Target, an aminoacyl-tRNA synthetase class I anticodon-binding domain-containing protein (possibly one domain of it): MVPLVQERIKTLADVIALVDFFFQEDISYEPEMLIGKKMTAAESLEALRRAYETVAELPSFDEGTLETALRNLAEELGLKAGQLFGIIRVAITGKKVAPPLFGTMANLGRERTLARMEKALKLLEQLAK

Starting nanobody: QVQLVESGGGLVQAGGSLRLSCAASGRTSDIYATGWFRQAPGKEREFVAAIFAFGDRTYYADSVKGRFTISRDNAKNTVYLQMNSLKPEDTAVYYCAADENGENPEDLEENADYWGQGTQVTVSS

Predicted starting complex, target first:
């Protein structure tokens, strides 16, 4: 039983570390993390720019609306969903492993989500030069 | 990058149990989801179960709910599929797949970065 309790405590600490971005005013991460899987910095920048525009214009900021819009965008861009979602996840959390993306965005809220995406766009612009 | 090796398959009588293992090696820290798929002769590959890194979220196909359990041992970089109450319909090659970025089992199937070679499970009546 002790090992199971220790395992649970370790797992809880891991979860807390993975959600600390939610309480931070600013997040920090290596800019190269924003480059999508099998993508260039330039391709990642365009994908994130399109995502920013999509998110900014959504009629509502809930999990379902976010998921539908961003899945449609990935298809339009010819990207695998995971390529687009990975870029956004890093932009808003600074992490590659984080809570489910669309619920995270909805809980973070439109203003904070867009602010973090805007900072990520600036970082990607520098990498793409 | 990442290699996945399945093991634990074999021949078992209906009602029996097997435990499949999917051992990951290489750059495993970036794996966000691991799942099991199966393909019977003449049929399309189908989703069985998946486990996601955050919160150990699990998903199961309706056909295996209550009988199969997916779990993860992070110390061994291994994902397990405990298969109980096996039926002849469970006979298939079982494949392990892993993905770095997906959000659901459909993403895993369509976008998995890594696949194992498969392990045969045969359930006799």

Residues are numbered sequentially along each chain, with no antibody scheme. The site combined the target's helical residues L18, V19, E67, R71, A81, G82, F85, G86, R89, L101 and F102 with its loop residues K37, K80 and K96 to P100. All structures and effects on binding described here were predicted by a model, and none was measured at the bench.

The nanobody began with CDR1 near the target's K96 and V97, and with F54 of CDR2 on a hydrophobic patch. From CDR3, its E100, E103 and D107 formed salt bridges with the target's K37, R89 and R71, respectively. This design was the initial running best, and all mutations were made in the nanobody.

N101R/D107P came out far behind in the prediction. In CDR3, N101 had rested against the target's G82 and G86, with its backbone hydrogen-bonded to R89, while D107 had paired with the target's R71. The variant could not be placed reliably. A long cation may fit poorly on this basic surface, and proline both removes a charge and restricts the backbone, but the two effects could not be separated.

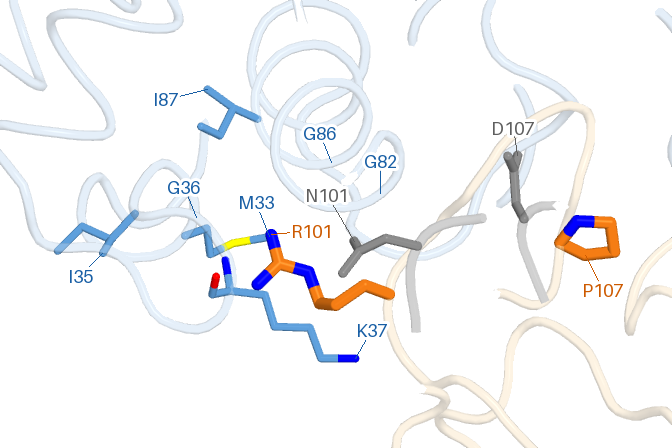
N101R/D107P near the target's K37, G82 and G86, with old side chains in gray, new ones in orange and target residues in blue. Throughout, dashed lines are the polar contacts of just the one model drawn; the description keeps to bonds found in a majority of the models.

N101S/D107E came out behind, again without a trustworthy modelled pose. These were milder changes at the same positions: serine is small and polar, and glutamate keeps the negative charge. Serine may have covered the target's G82 and G86 less well, or the longer acid may have been misaligned with its R71. Keeping the general chemistry of both residues was not enough.

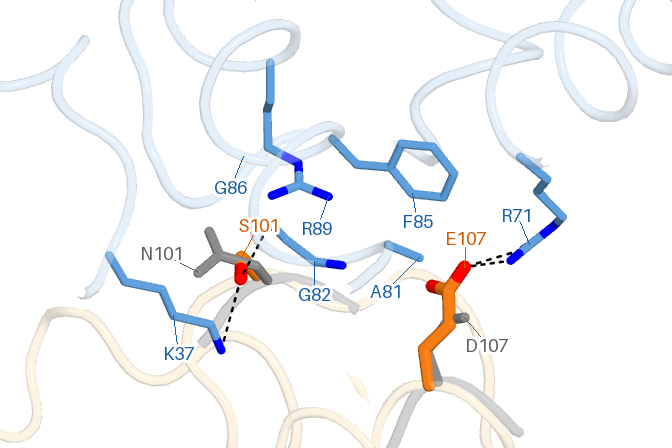
N101S/D107E with the target's R71, G82, G86 and R89.

With R57V/G102E, the design fell far behind in the prediction. R57 in CDR2 had lain against the target's P100, and G102 in CDR3 had only grazed the target's R89. No dependable pose remained to show new contacts. Glutamate might seem a natural partner for that arginine, but it could have crowded the loop between the nanobody's N101 and E103. The shorter valine could also have contributed.

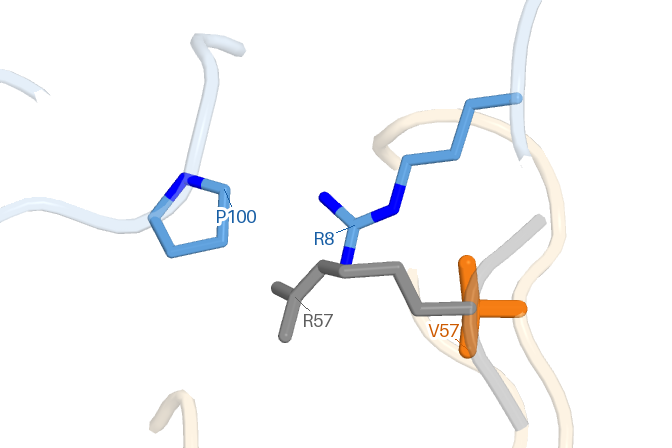
R57V with the target's R8 and P100.

E110R finished about level with the running best in the prediction and was not kept. The CDR3 glutamate had brushed the target's K80, and the arginine made no consistent contact. Tolerance of a full charge reversal suggested that this position lay at the edge of the interface.

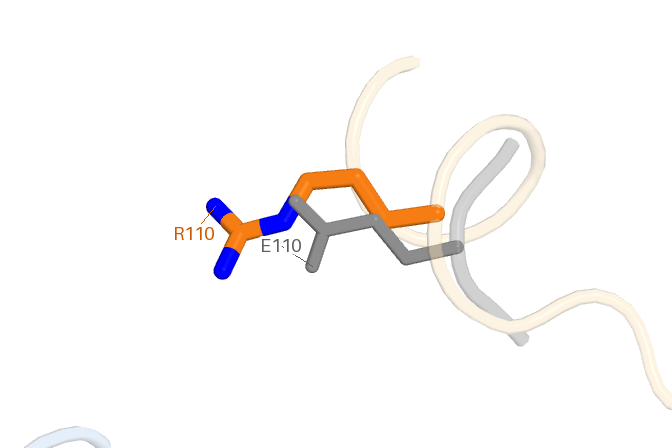
E110R, with no target residue close enough to be drawn.

Y32W/F54N landed far behind, and the model found no convincing placement for it. In CDR1, Y32 had leaned on the target's R89 and V97 and hydrogen-bonded to the backbone of A98. F54 had covered the target's L18, V19, A98, P99 and P100. A small polar amide is a poor match for that hydrophobic patch, which offered a plausible explanation, although the bulkier tryptophan may have been responsible too.

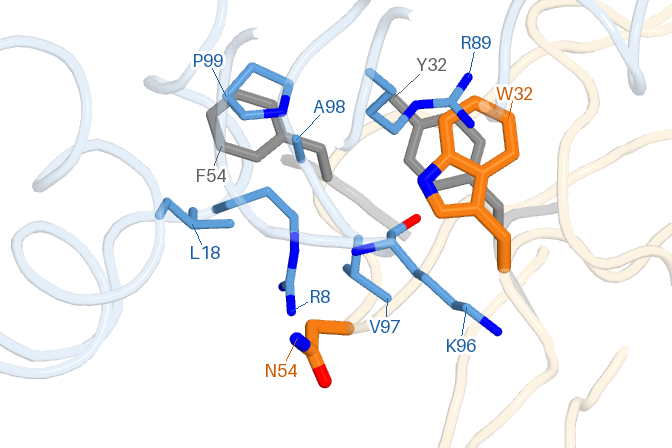
Y32W/F54N with the target's L18, R89, V97, A98 and P99.

F54Y left the prediction essentially unchanged and was set aside. The tyrosine still covered the target's L18, V19, A98 and P99, though no longer P100. The aromatic ring seemed to supply what the patch needed, with no evident benefit from the hydroxyl.

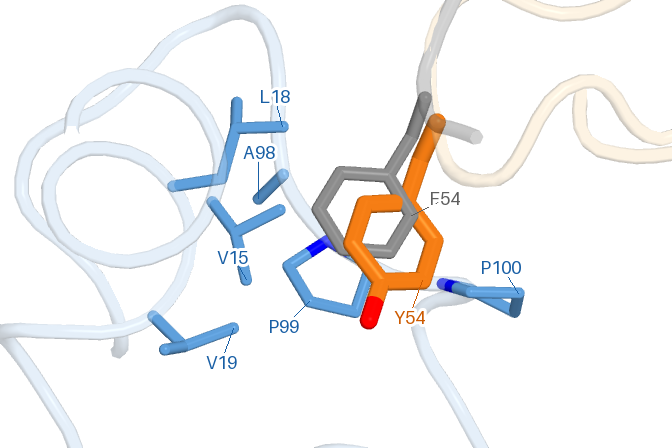
F54Y among the target's L18, V19, A98, P99 and P100.

R57K also came out about even in the prediction and was not adopted. Lysine kept the charge but lost the arginine's steady contact with the target's P100. Elsewhere, the nanobody's N101 gained a hydrogen bond to the target's R89. Either the contact at position 57 mattered little, or the gain offset its loss.

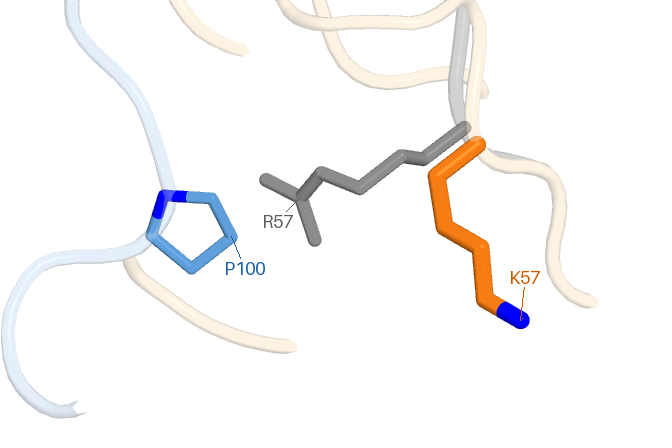
R57K beside the target's P100.

Y32Q/E110R came out ahead in the prediction and became the running best. Glutamine gave up the tyrosine's close packing and its hydrogen bond to the target's A98 backbone, keeping only light contact with the target's R89, K96, V97 and A98. R110 again had no regular partner. Since E110R alone had been neutral, the gain probably depended on Y32Q, alone or in combination. The contacts did not explain it, as the favored design touched the target less here.

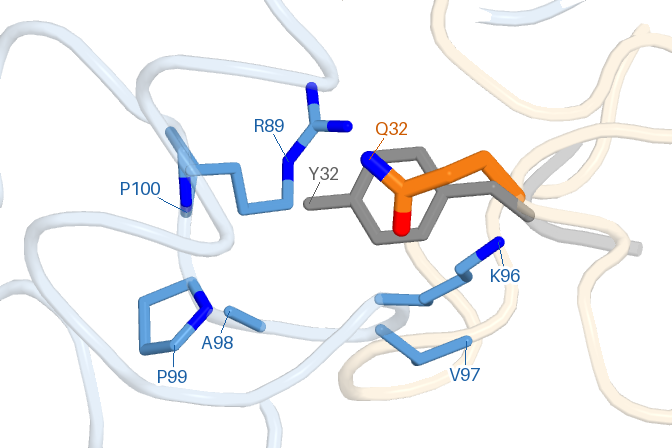
Y32Q with the target's R89, K96, V97 and A98.

Adding I31P made no real difference to the prediction, and I31 stayed. Both side chains at this CDR1 position only skimmed the target's V97. The nanobody's D30 lost its salt bridge to the target's K96, and its E100 lost packing against the target's K37, apparently at little cost.

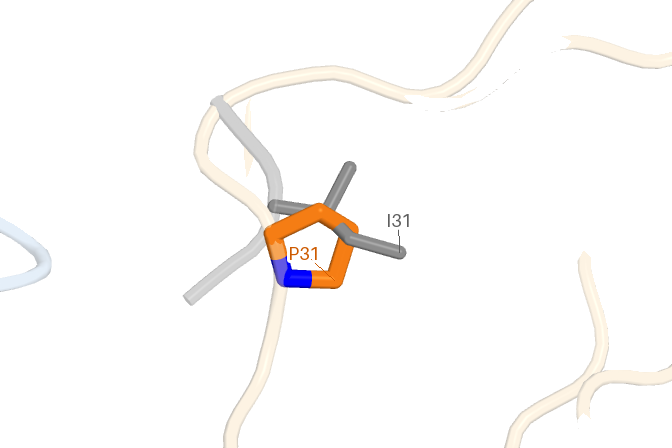
I31P, with no target residue near enough to be shown.

S29T was roughly tied with the running best in the prediction and was not carried forward. Serine and threonine each made only glancing contact with the target's V97, so the added methyl group in CDR1 appeared to find nothing useful to bury.

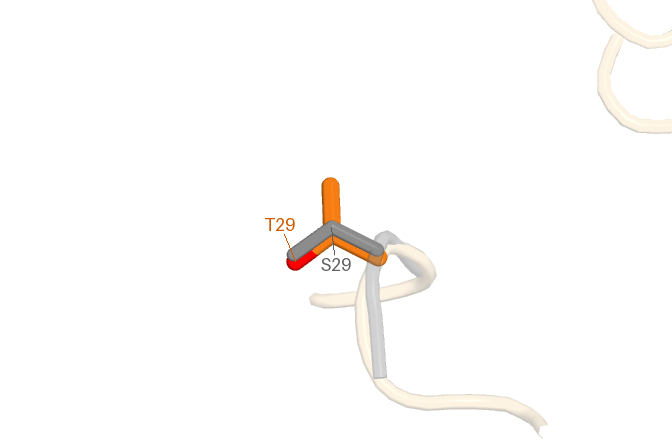
S29T, with no target residue within drawing range.

D107Q dropped the design far behind in the prediction, and its pose became unreliable. Glutamine can hydrogen-bond, but it cannot replace the aspartate's salt bridge to the target's R71. As a single mutation, it showed that position 107 was sensitive in its own right. Together with the earlier glutamate variant, it suggested that side-chain length might matter as well as charge.

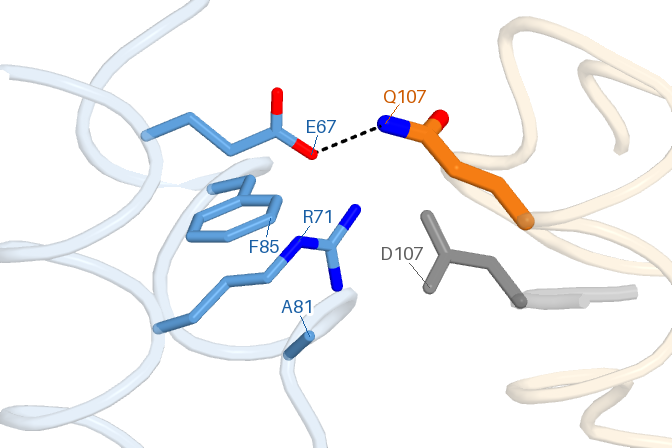
D107Q with the target's E67, R71, A81 and F85.

A53L/D113M came out behind in the prediction. In CDR2, leucine turned the alanine's faint contact with the target's V97 into close packing. In CDR3, methionine lay against the target's K37, as aspartate had. The contacts gave no clear cause. Removing an acid beside a lysine may have hurt, or the leucine may have strained its loop, but extra hydrophobic contact did not yield a better design.

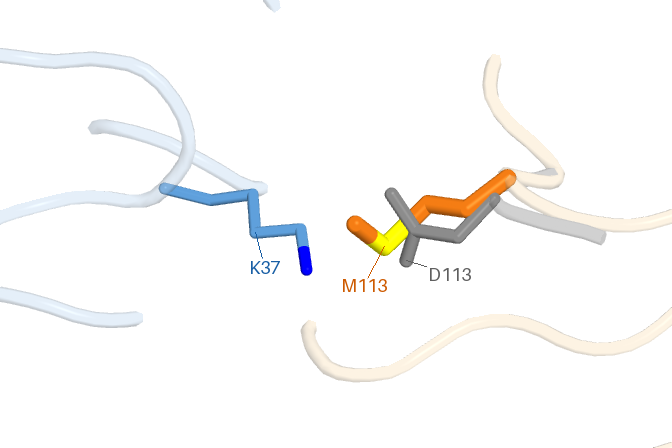
D113M beside the target's K37.

For Q32I/N111G the predicted result was a draw, and neither mutation was retained. Isoleucine settled against the target's V97, replacing the glutamine's light, scattered contacts. In CDR3, glycine kept only a trace of the asparagine's contact with the target's K80, and the nanobody's F54 lost its packing against the target's V19. Gains and losses may have cancelled.

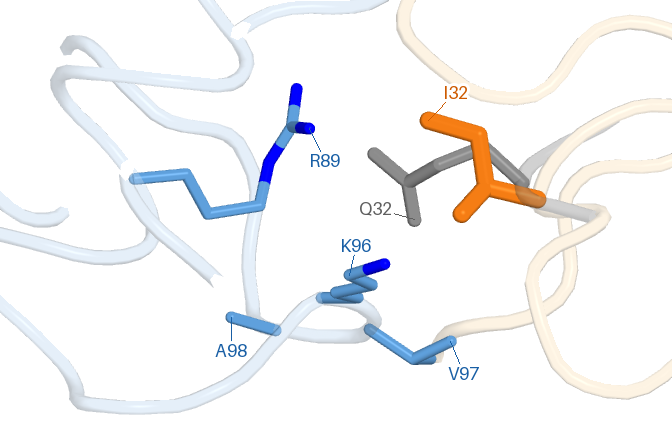
Q32I with the target's R89, K96, V97 and A98.

G102A moved ahead in the prediction and joined Y32Q/E110R in the running best. Glycine had grazed the target's R89, whereas alanine had no persistent contact. The neighboring N101 gained a hydrogen bond to the backbone of the target's G82 while losing contact with G86. The nanobody also lost the packing of E103 against the target's P100 and the salt bridge from D30 to the target's K96. Alanine allows fewer backbone conformations than glycine, so it may have steadied CDR3 without the bulk of the glutamate tried earlier.

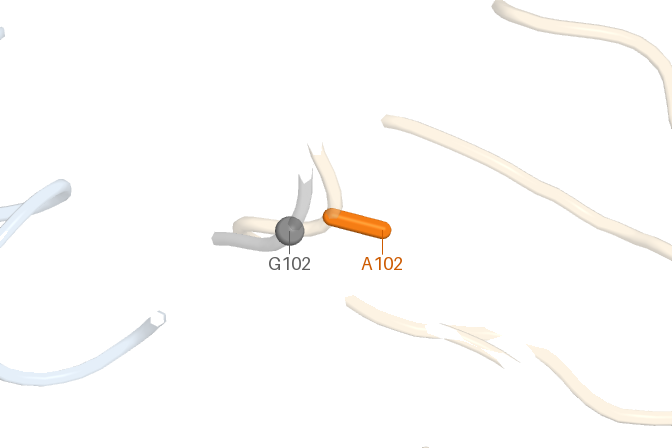
G102A, with no target residue close enough to appear.

D107Y ended far behind in the prediction, with no credible pose of its own. A large neutral ring replaced the short acid that had paired with the target's R71. The result agreed with D107Q and supported the inference that this spot needed a compact, negatively charged side chain.

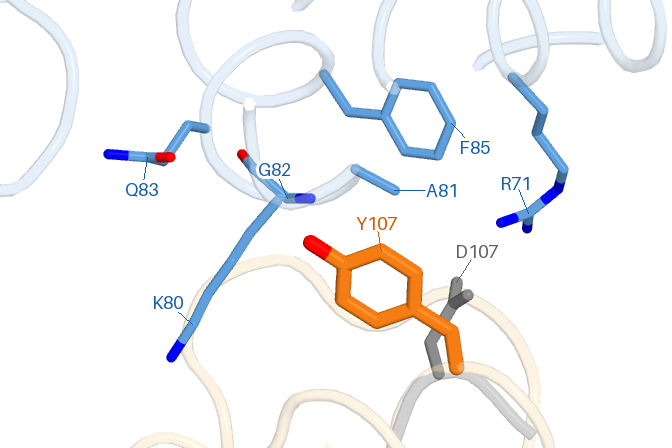
D107Y laid onto the earlier design's pose, with the target's R71, K80, A81 and F85.

N111D came out ahead in the prediction and was kept. In the running best, the asparagine had by then been only lightly touching the target's K80, and the aspartate sat more closely against it. The two side chains are nearly the same shape, so attraction to the lysine was a likely reason, although no salt bridge was seen. The gain came even though the nanobody's R110 now lay near the like-charged R71 of the target.

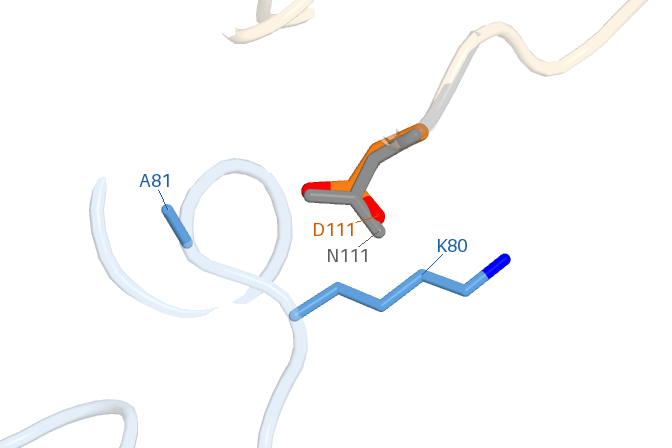
N111D with the target's K80 and A81.

The best design overall carried Y32Q/G102A/E110R/N111D. It came out far ahead of the start in the prediction, with moderate confidence in its modelled interface.

Final nanobody: QVQLVESGGGLVQAGGSLRLSCAASGRTSDIQATGWFRQAPGKEREFVAAIFAFGDRTYYADSVKGRFTISRDNAKNTVYLQMNSLKPEDTAVYYCAADENAENPEDLERDADYWGQGTQVTVSS

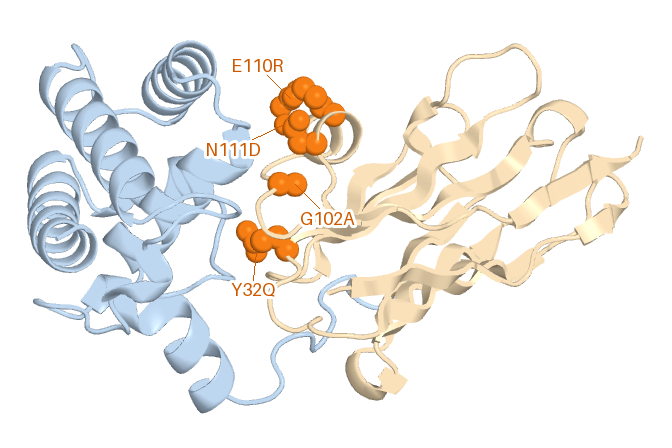
The whole final complex, with the target in pale blue, the nanobody in pale orange and the side chains that differ from the start as orange spheres.

Against this target, the predictions favored an acidic CDR3 facing the basic side chains. The clearest requirement was aspartate at nanobody position 107, paired with the target's R71. Aspartate was also preferred to asparagine at 111, beside the target's K80. The nanobody's E103 bridged to the target's R89, lay against F85 and L101, and hydrogen-bonded to the L101 backbone. Its E100, D113 and Y114 gathered around the target's K37. E100, E103 and Y114 were never mutated, so their importance rested on modelled contacts alone.

The predictions also favored alanine over glycine at nanobody position 102, next to an N101 that hydrogen-bonded to the target's G82 and R89. An aromatic ring at 54, either phenylalanine or tyrosine, suited the target's patch of L18, V19, A98 and P99. Position 32 did not need its ring, and glutamine was favored there alongside R110. Positions 29, 31 and 110 tolerated the changes tried, and 57 accepted lysine.

The main thing to avoid, by these predictions, was replacing D107. Changes to N101, a small polar residue at 54, tryptophan at 32, leucine at 53, valine at 57, glutamate at 102 and methionine at 113 also warranted caution, though each was tried only within a pair that came out behind.